The binder covered a mixed surface of helix, strand and loop on its target, a metalloregulator ArsR/SmtB family transcription factor from Alteromonadales. This surface included a small nonpolar patch, an exposed proline, a tryptophan and several positively charged side chains.

Target sequence: MNPTEFYKNLADDIRLKSILLIAQEGELCVCELMTALAESSQPKISRHLALLKSSGLLLTRKQKQWVFYTINPDIPAWAQQVITLTLKENIDFITSNLQALDIMGARPERIASCCE

Starting sequence of the 65-residue minibinder: LSESELEIRRALTRMFKRGAFMYFDFDDEEDLFYIVRRTLREIGGPDTEENRRLVRRALRYLAEQ

In silico complex, binder last:
């Protein structure tokens, strides 16, 4: 992954917030991200997550019927450091998104309720 | 924009609203194949290469809104 592609993938509010939210939480599913981002269009969110996965920034883990997105642990160390620094120094950029996740409740219960 | 593609967009919109594909990875070819086939079944359309192409085009349109 070259730096131009890395920054192009993050030069979008949905993709950047998704990366930061996933980095903060460890993993998230599409339903959790739709709630956190206040986005009602699942195909829109799923497209952005697919772009991040195809770029190598995200991995998926399937469990039962759910797909969970994680930061790919094999991205270059400089890219990991940029994500970590951005999250650390800009937590207020995603504070409302984190609050929306908290309102959903804790895992595992919020995962089960997303099916609704 | 054909009448068939409009019908497909409306069907996909209904299916997304009821959570039909909530657990699908759009970067996974098996998941995309299932979405395409399920959509055609929803509208009673034949499973032809042309119709599968129209579903993929409609899905891309909705994802880009």

The binder made most of its contacts through the loop between its first and second helices, with further contacts from the helices themselves. All structures and binding changes described here were computed, and none was checked by experiment.

## Step 1: Y23H

The loop mutation Y23H was predicted to be helpful, and the variant became the current lead. Histidine lay against target Q65, W66 and C115, just as tyrosine had. A smaller polar ring may have suited this site better, although the unchanged contacts did not explain the gain.

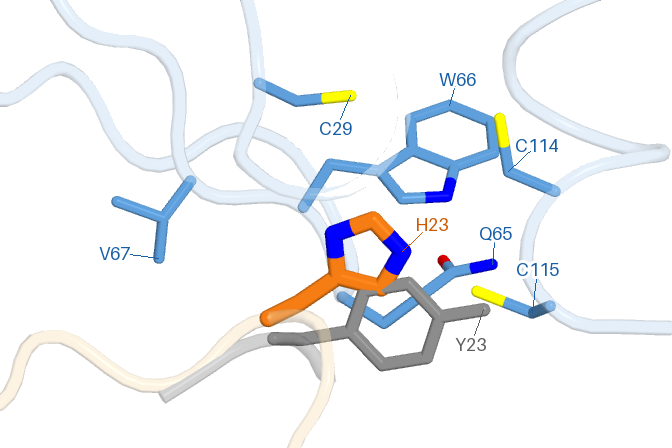
Y23H near target Q65, W66 and C115, with the old side chain in gray, the new one in orange and target residues in blue. The close-ups each come from a single predicted structure, whose polar contacts are dashed; a bond that most other predictions lack is treated as absent in the text.

## Step 2: F26Q

Predicted affinity was much lower with F26Q, which was discarded. The loop phenylalanine had rested on target P43 and S46, whereas glutamine lay against target R47 and hydrogen-bonded to its backbone. Binder F24 picked up S46, but binder M22 lost target M34 and Q42, and binder D27 lost its salt bridge to target K53. The new hydrogen bond apparently could not replace the ring's packing.

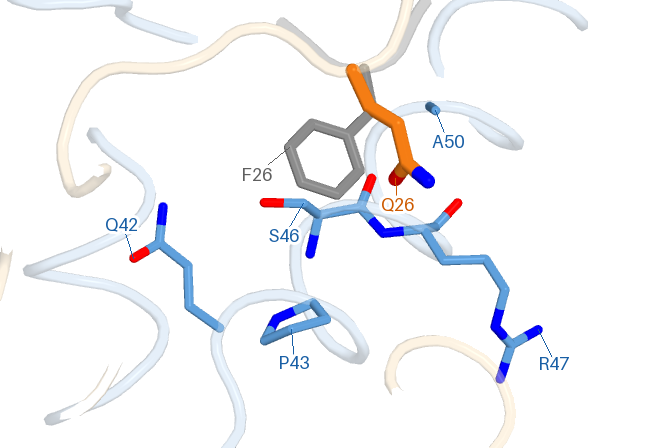
F26Q beside target P43, S46 and R47.

## Step 3: M22W

M22W was predicted to be harmful and was not kept. Tryptophan retained the loop methionine's contacts with target V30, C31, M34 and Q42 and added a hydrogen bond to the backbone of target C114. Binder H23 gained another to the backbone of target Q65, but binder F26 left target P43. Accommodating the large indole may have disturbed the rest of the loop.

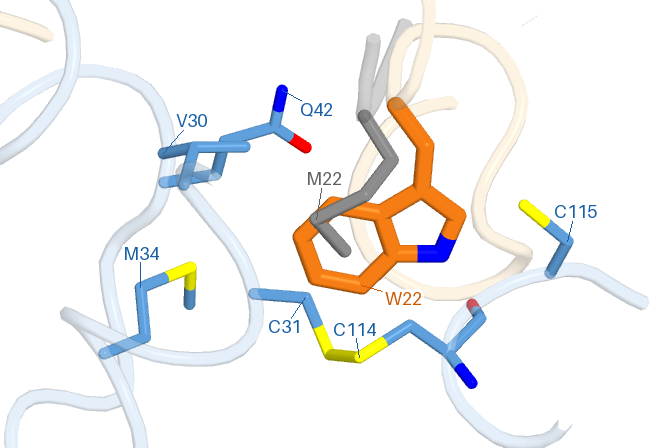
M22W among target V30, C31, M34, Q42 and C114.

## Step 4: D27W

With D27W, predicted affinity was far lower, so the lead stood. The loop aspartate had touched target A50, K53 and S54 and formed a salt bridge with K53, while tryptophan reached only A50. Binder D25 traded its packing against K53 for target V67, and binder E64 lost target R47. Either added bulk or lost charge could have been responsible.

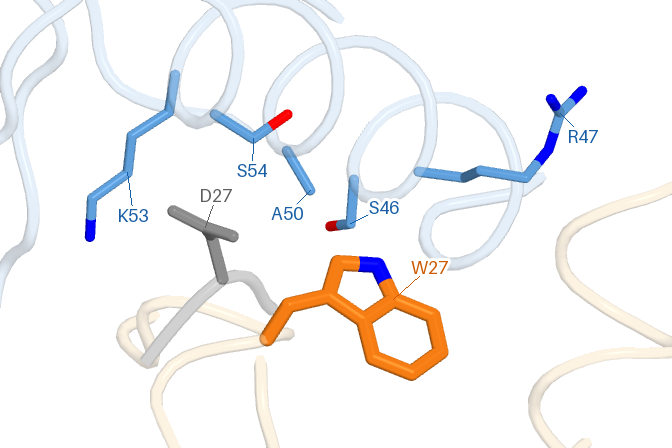
D27W beside target A50, K53 and S54.

## Step 5: F16W

In the first helix, F16W was predicted to be very harmful and was rejected. Phenylalanine had sat against target Q42 and P43, but the mutant could not be placed reliably on the target. The larger ring system may not have fitted that space.

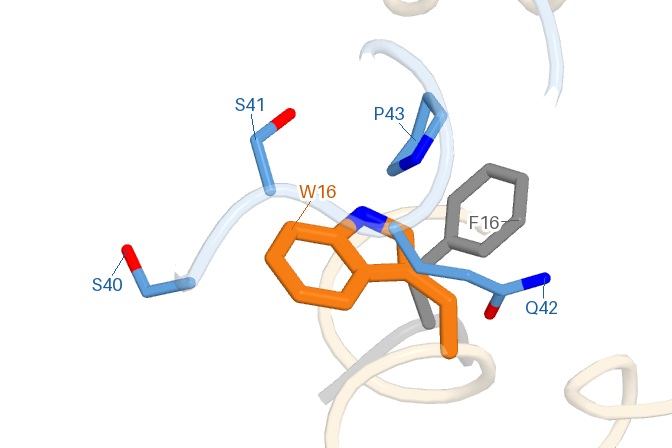
F16W near target Q42 and P43.

## Step 6: M22S

M22S gave a much lower predicted affinity and was dropped. No dependable bound arrangement emerged. Serine, being short and polar, probably could not replace methionine on the nonpolar patch formed by target V30, C31 and M34.

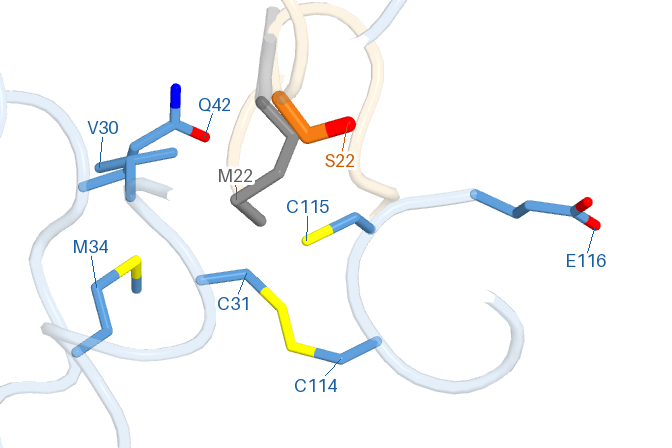
M22S with target V30, C31, M34 and Q42.

## Step 7: H23I

H23I was predicted to be strongly harmful, so histidine stayed. Isoleucine touched target Q65 but gave up W66 and C115, and binder F26 lost target P43. Since both tyrosine and histidine had reached the target tryptophan, a flat ring seemed to suit this site better than a branched aliphatic chain.

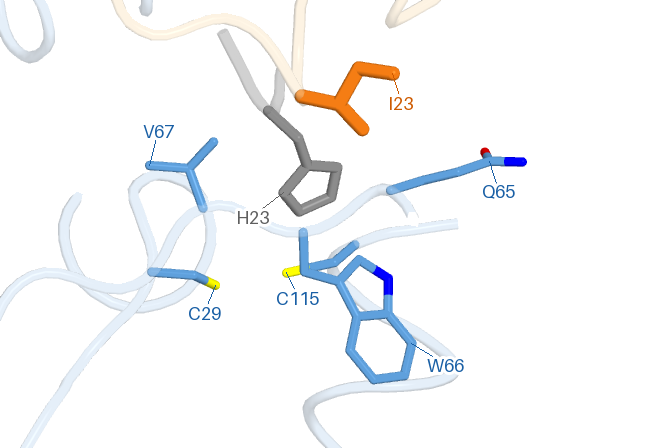
H23I beside target Q65, W66 and C115.

## Step 8: D25T

Predicted affinity was lower after the loop mutation D25T, which was set aside. Aspartate had formed a salt bridge with target K53 and a hydrogen bond with target T60. Threonine only grazed these residues and target V67 and Y69, suggesting that the carboxylate helped anchor the loop. Binder M22 also lost target M34, and binder D27 lost target A50 and S54.

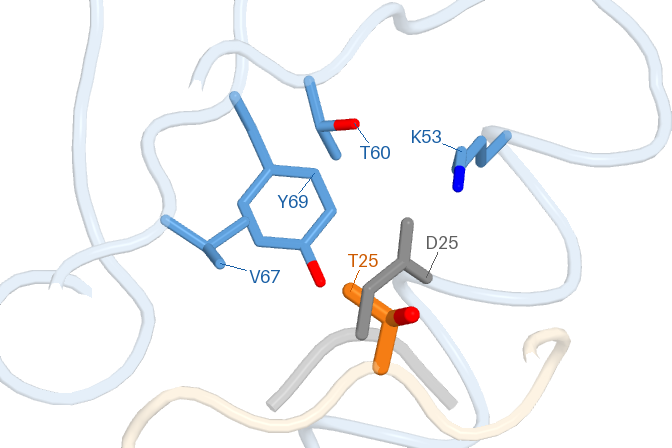
D25T near target K53, T60, V67 and Y69.

## Step 9: F16N

F16N was predicted to be very harmful and was not retained. Without the ring that had covered target Q42 and P43, the binder's position was uncertain. A small polar residue and a larger aromatic one had now both fared badly, implying a need for a nonpolar group of about phenylalanine's size.

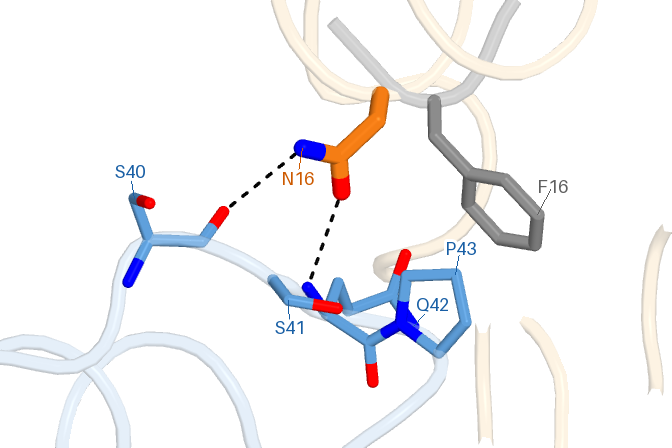
F16N beside target Q42 and P43.

## Step 10: L62R

In the third helix, L62R made predicted affinity far lower and was rejected. Leucine had touched target P43 in the starting design, and the arginine variant yielded no trustworthy complex. A positive charge may have been unwelcome beside the nonpolar proline and nearby target K44 and R47.

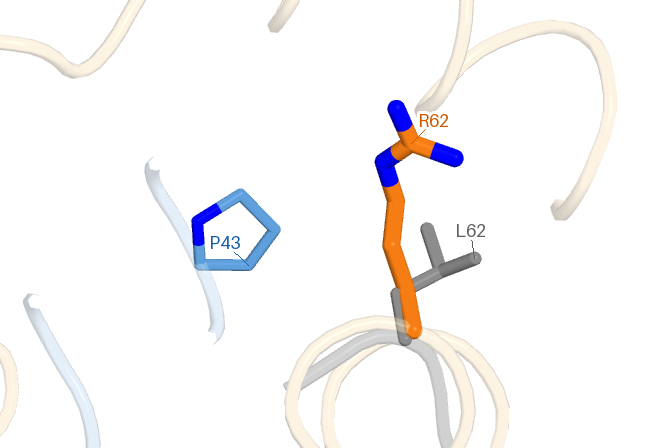
L62R near target P43.

## Step 11: F24H

F24H gave a higher predicted affinity and joined Y23H in the current lead. This loop position stayed at the margin of the interface, with phenylalanine skimming target Y69 and histidine skimming V67 and Y69. However, binder H23 gained contact with target C29 and a hydrogen bond to the backbone of V67, while binder D25 settled against target T60. The benefit may therefore have come through better seating of its neighbors.

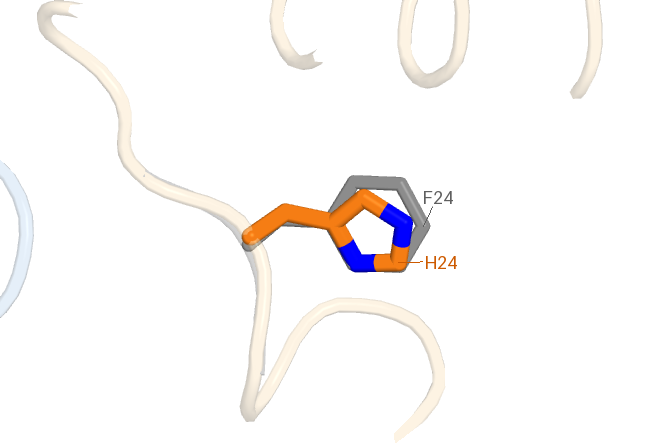
F24H, with no target residue close enough to be drawn.

## Step 12: R57A

R57A, in the third helix, was predicted to be harmful and was left out. Neither residue touched the target consistently, so the contacts offered no explanation. Arginine might have supported the binder's own fold.

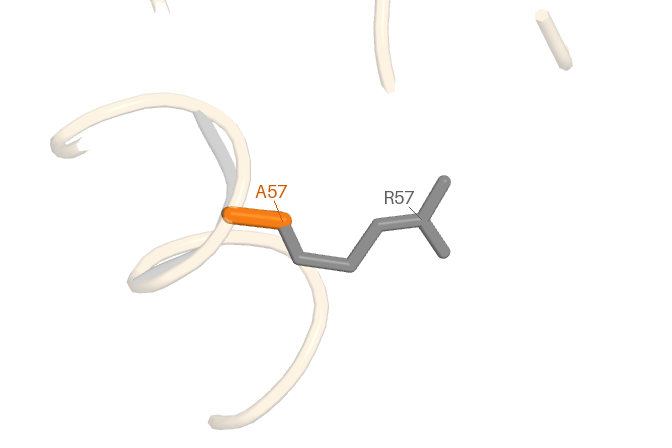
R57A, with no target residue within drawing range.

## Step 13: R41A

R41A, in the second helix, was predicted to be helpful and was carried into the current lead. Again, neither residue made a lasting target contact. The backbone hydrogen bond from binder A63 to target R47 disappeared, and the interface did not account for the improvement.

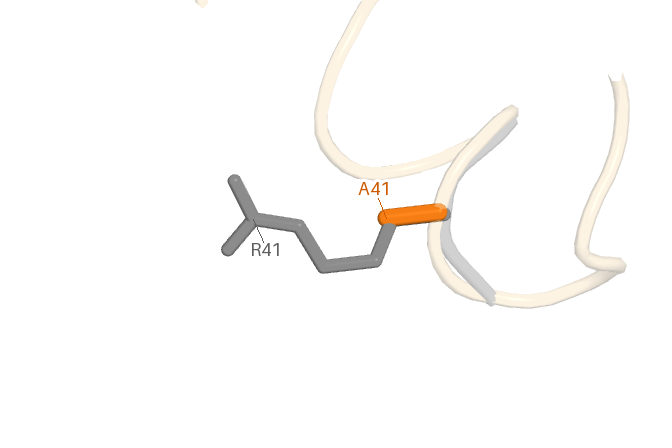
R41A, with no target residue near enough to show.

## Step 14: D27G

D27G was predicted to be harmless but brought no clear gain, so aspartate remained. Glycine only brushed target A50 and K53 and could form no salt bridge. Binder A63 regained its hydrogen bond to target R47, while binder H23 lost its links to target C29 and V67. Because the charge proved dispensable, bulk became the likelier explanation for the D27W result.

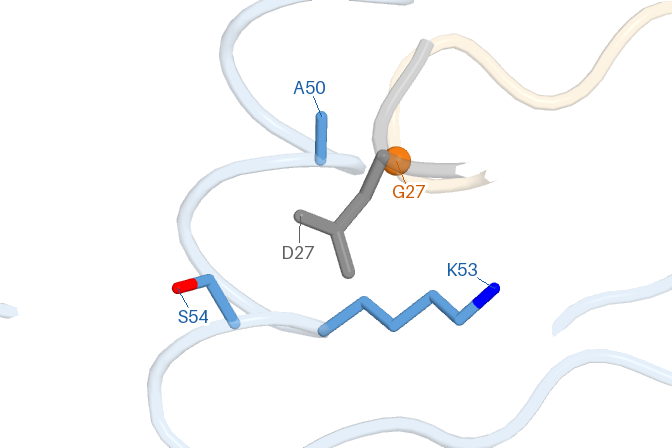
D27G near target A50, K53 and S54.

## Step 15: Q65Y

At the binder's C terminus, Q65Y led to a much lower predicted affinity and was discarded. Glutamine had made only glancing contact with target K44, and tyrosine found no steady partner. So small a change in contacts left the large loss unexplained.

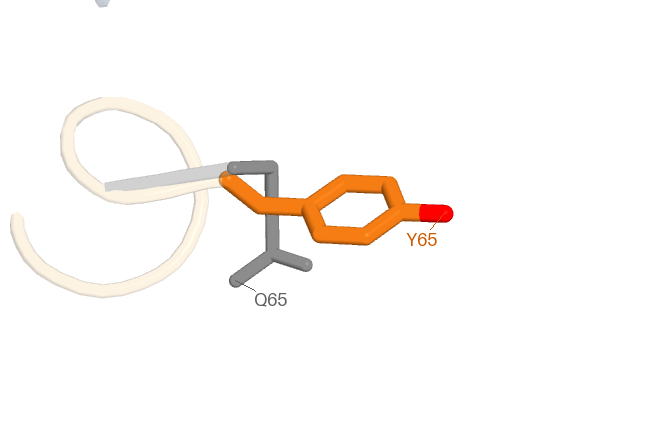
Binder mutation Q65Y, with no target residue close enough to appear.

## Step 16: M22L

Predicted affinity was about the same with M22L, and the lead kept methionine. Leucine held on to target Q42 but not V30, C31 or M34, so those contacts were not all essential. Taken with the serine and tryptophan results, this pointed to a preference for a medium-sized hydrophobic side chain.

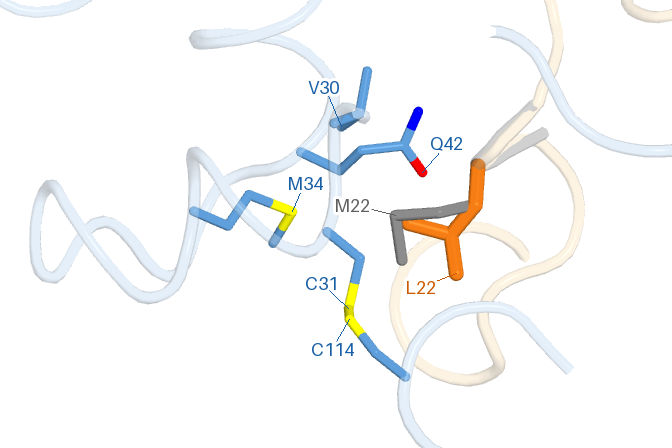
M22L near target V30, C31, M34 and Q42.

## Step 17: F26N

F26N was predicted to be severely harmful and was dropped. Asparagine lost target P43 and scarcely reached S46. Binder M22 lost target V30 and M34, and binder H23 lost target C29, although binder L62 and A63 recovered their links to target P43 and R47, respectively. As with glutamine, an amide in place of the ring appeared to loosen the wider loop.

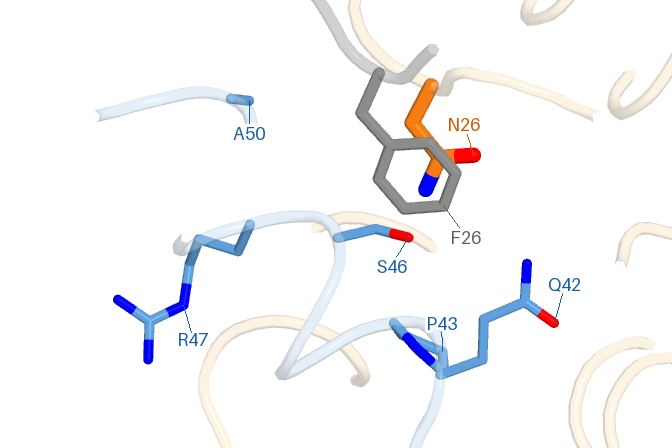
F26N beside target P43 and S46.

## Step 18: A63I

With A63I in the third helix, predicted affinity was far lower, and alanine was retained. Isoleucine still touched target P43 and R47, but binder F26 lost P43 and binder E64 lost R47. The branched side chain probably crowded a place where the helix approached the target closely.

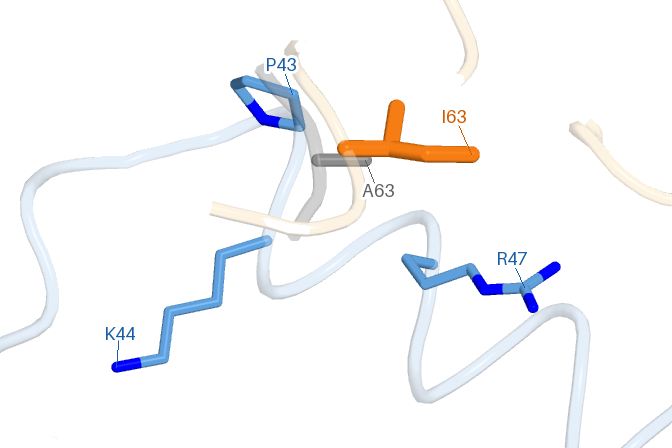
A63I near target P43, K44 and R47.

## What the predictions favored

The best design combined Y23H, F24H and R41A. Its predicted affinity was much higher than that of the starting design, and its interface was modelled with confidence.

Final sequence: LSESELEIRRALTRMFKRGAFMHHDFDDEEDLFYIVRRTLAEIGGPDTEENRRLVRRALRYLAEQ

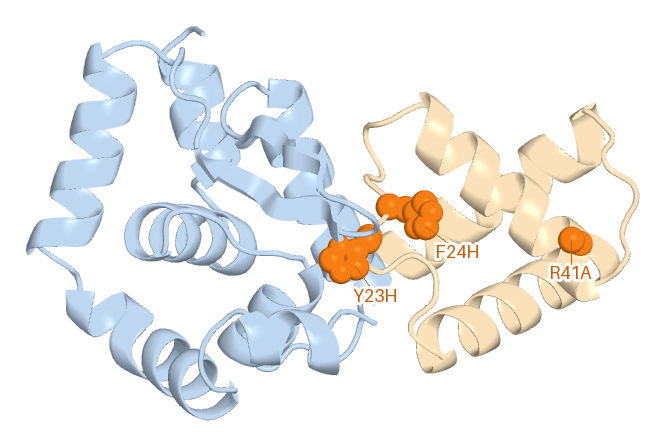
The final complex, with the target in pale blue, the binder in pale orange and the side chains changed by Y23H, F24H and R41A as orange spheres.

The predictions favored a binder that surrounded target P43 with closely fitting nonpolar groups: phenylalanines at 16 and 26, a small alanine at 63, and leucine rather than arginine nearby at 62. In the binder loop, they favored methionine or leucine at 22, a flat ring at 23 against target W66, preferably histidine, and histidine over phenylalanine at 24. Acidic residues complemented the target's lysines. Binder D25 appeared to matter more than D27 at target K53, while binder D28 and D31 paired with target K62 but were never varied.

The changes to avoid, by these predictions, were extra bulk at binder positions 16, 22, 27 and 63, polar replacements at 16, 22 and 26, isoleucine at 23 and loss of the carboxylate at 25. Positions with little or no target contact also counted, with alanine favored at 41, arginine at 57 and glutamine at 65, for reasons the interface did not reveal.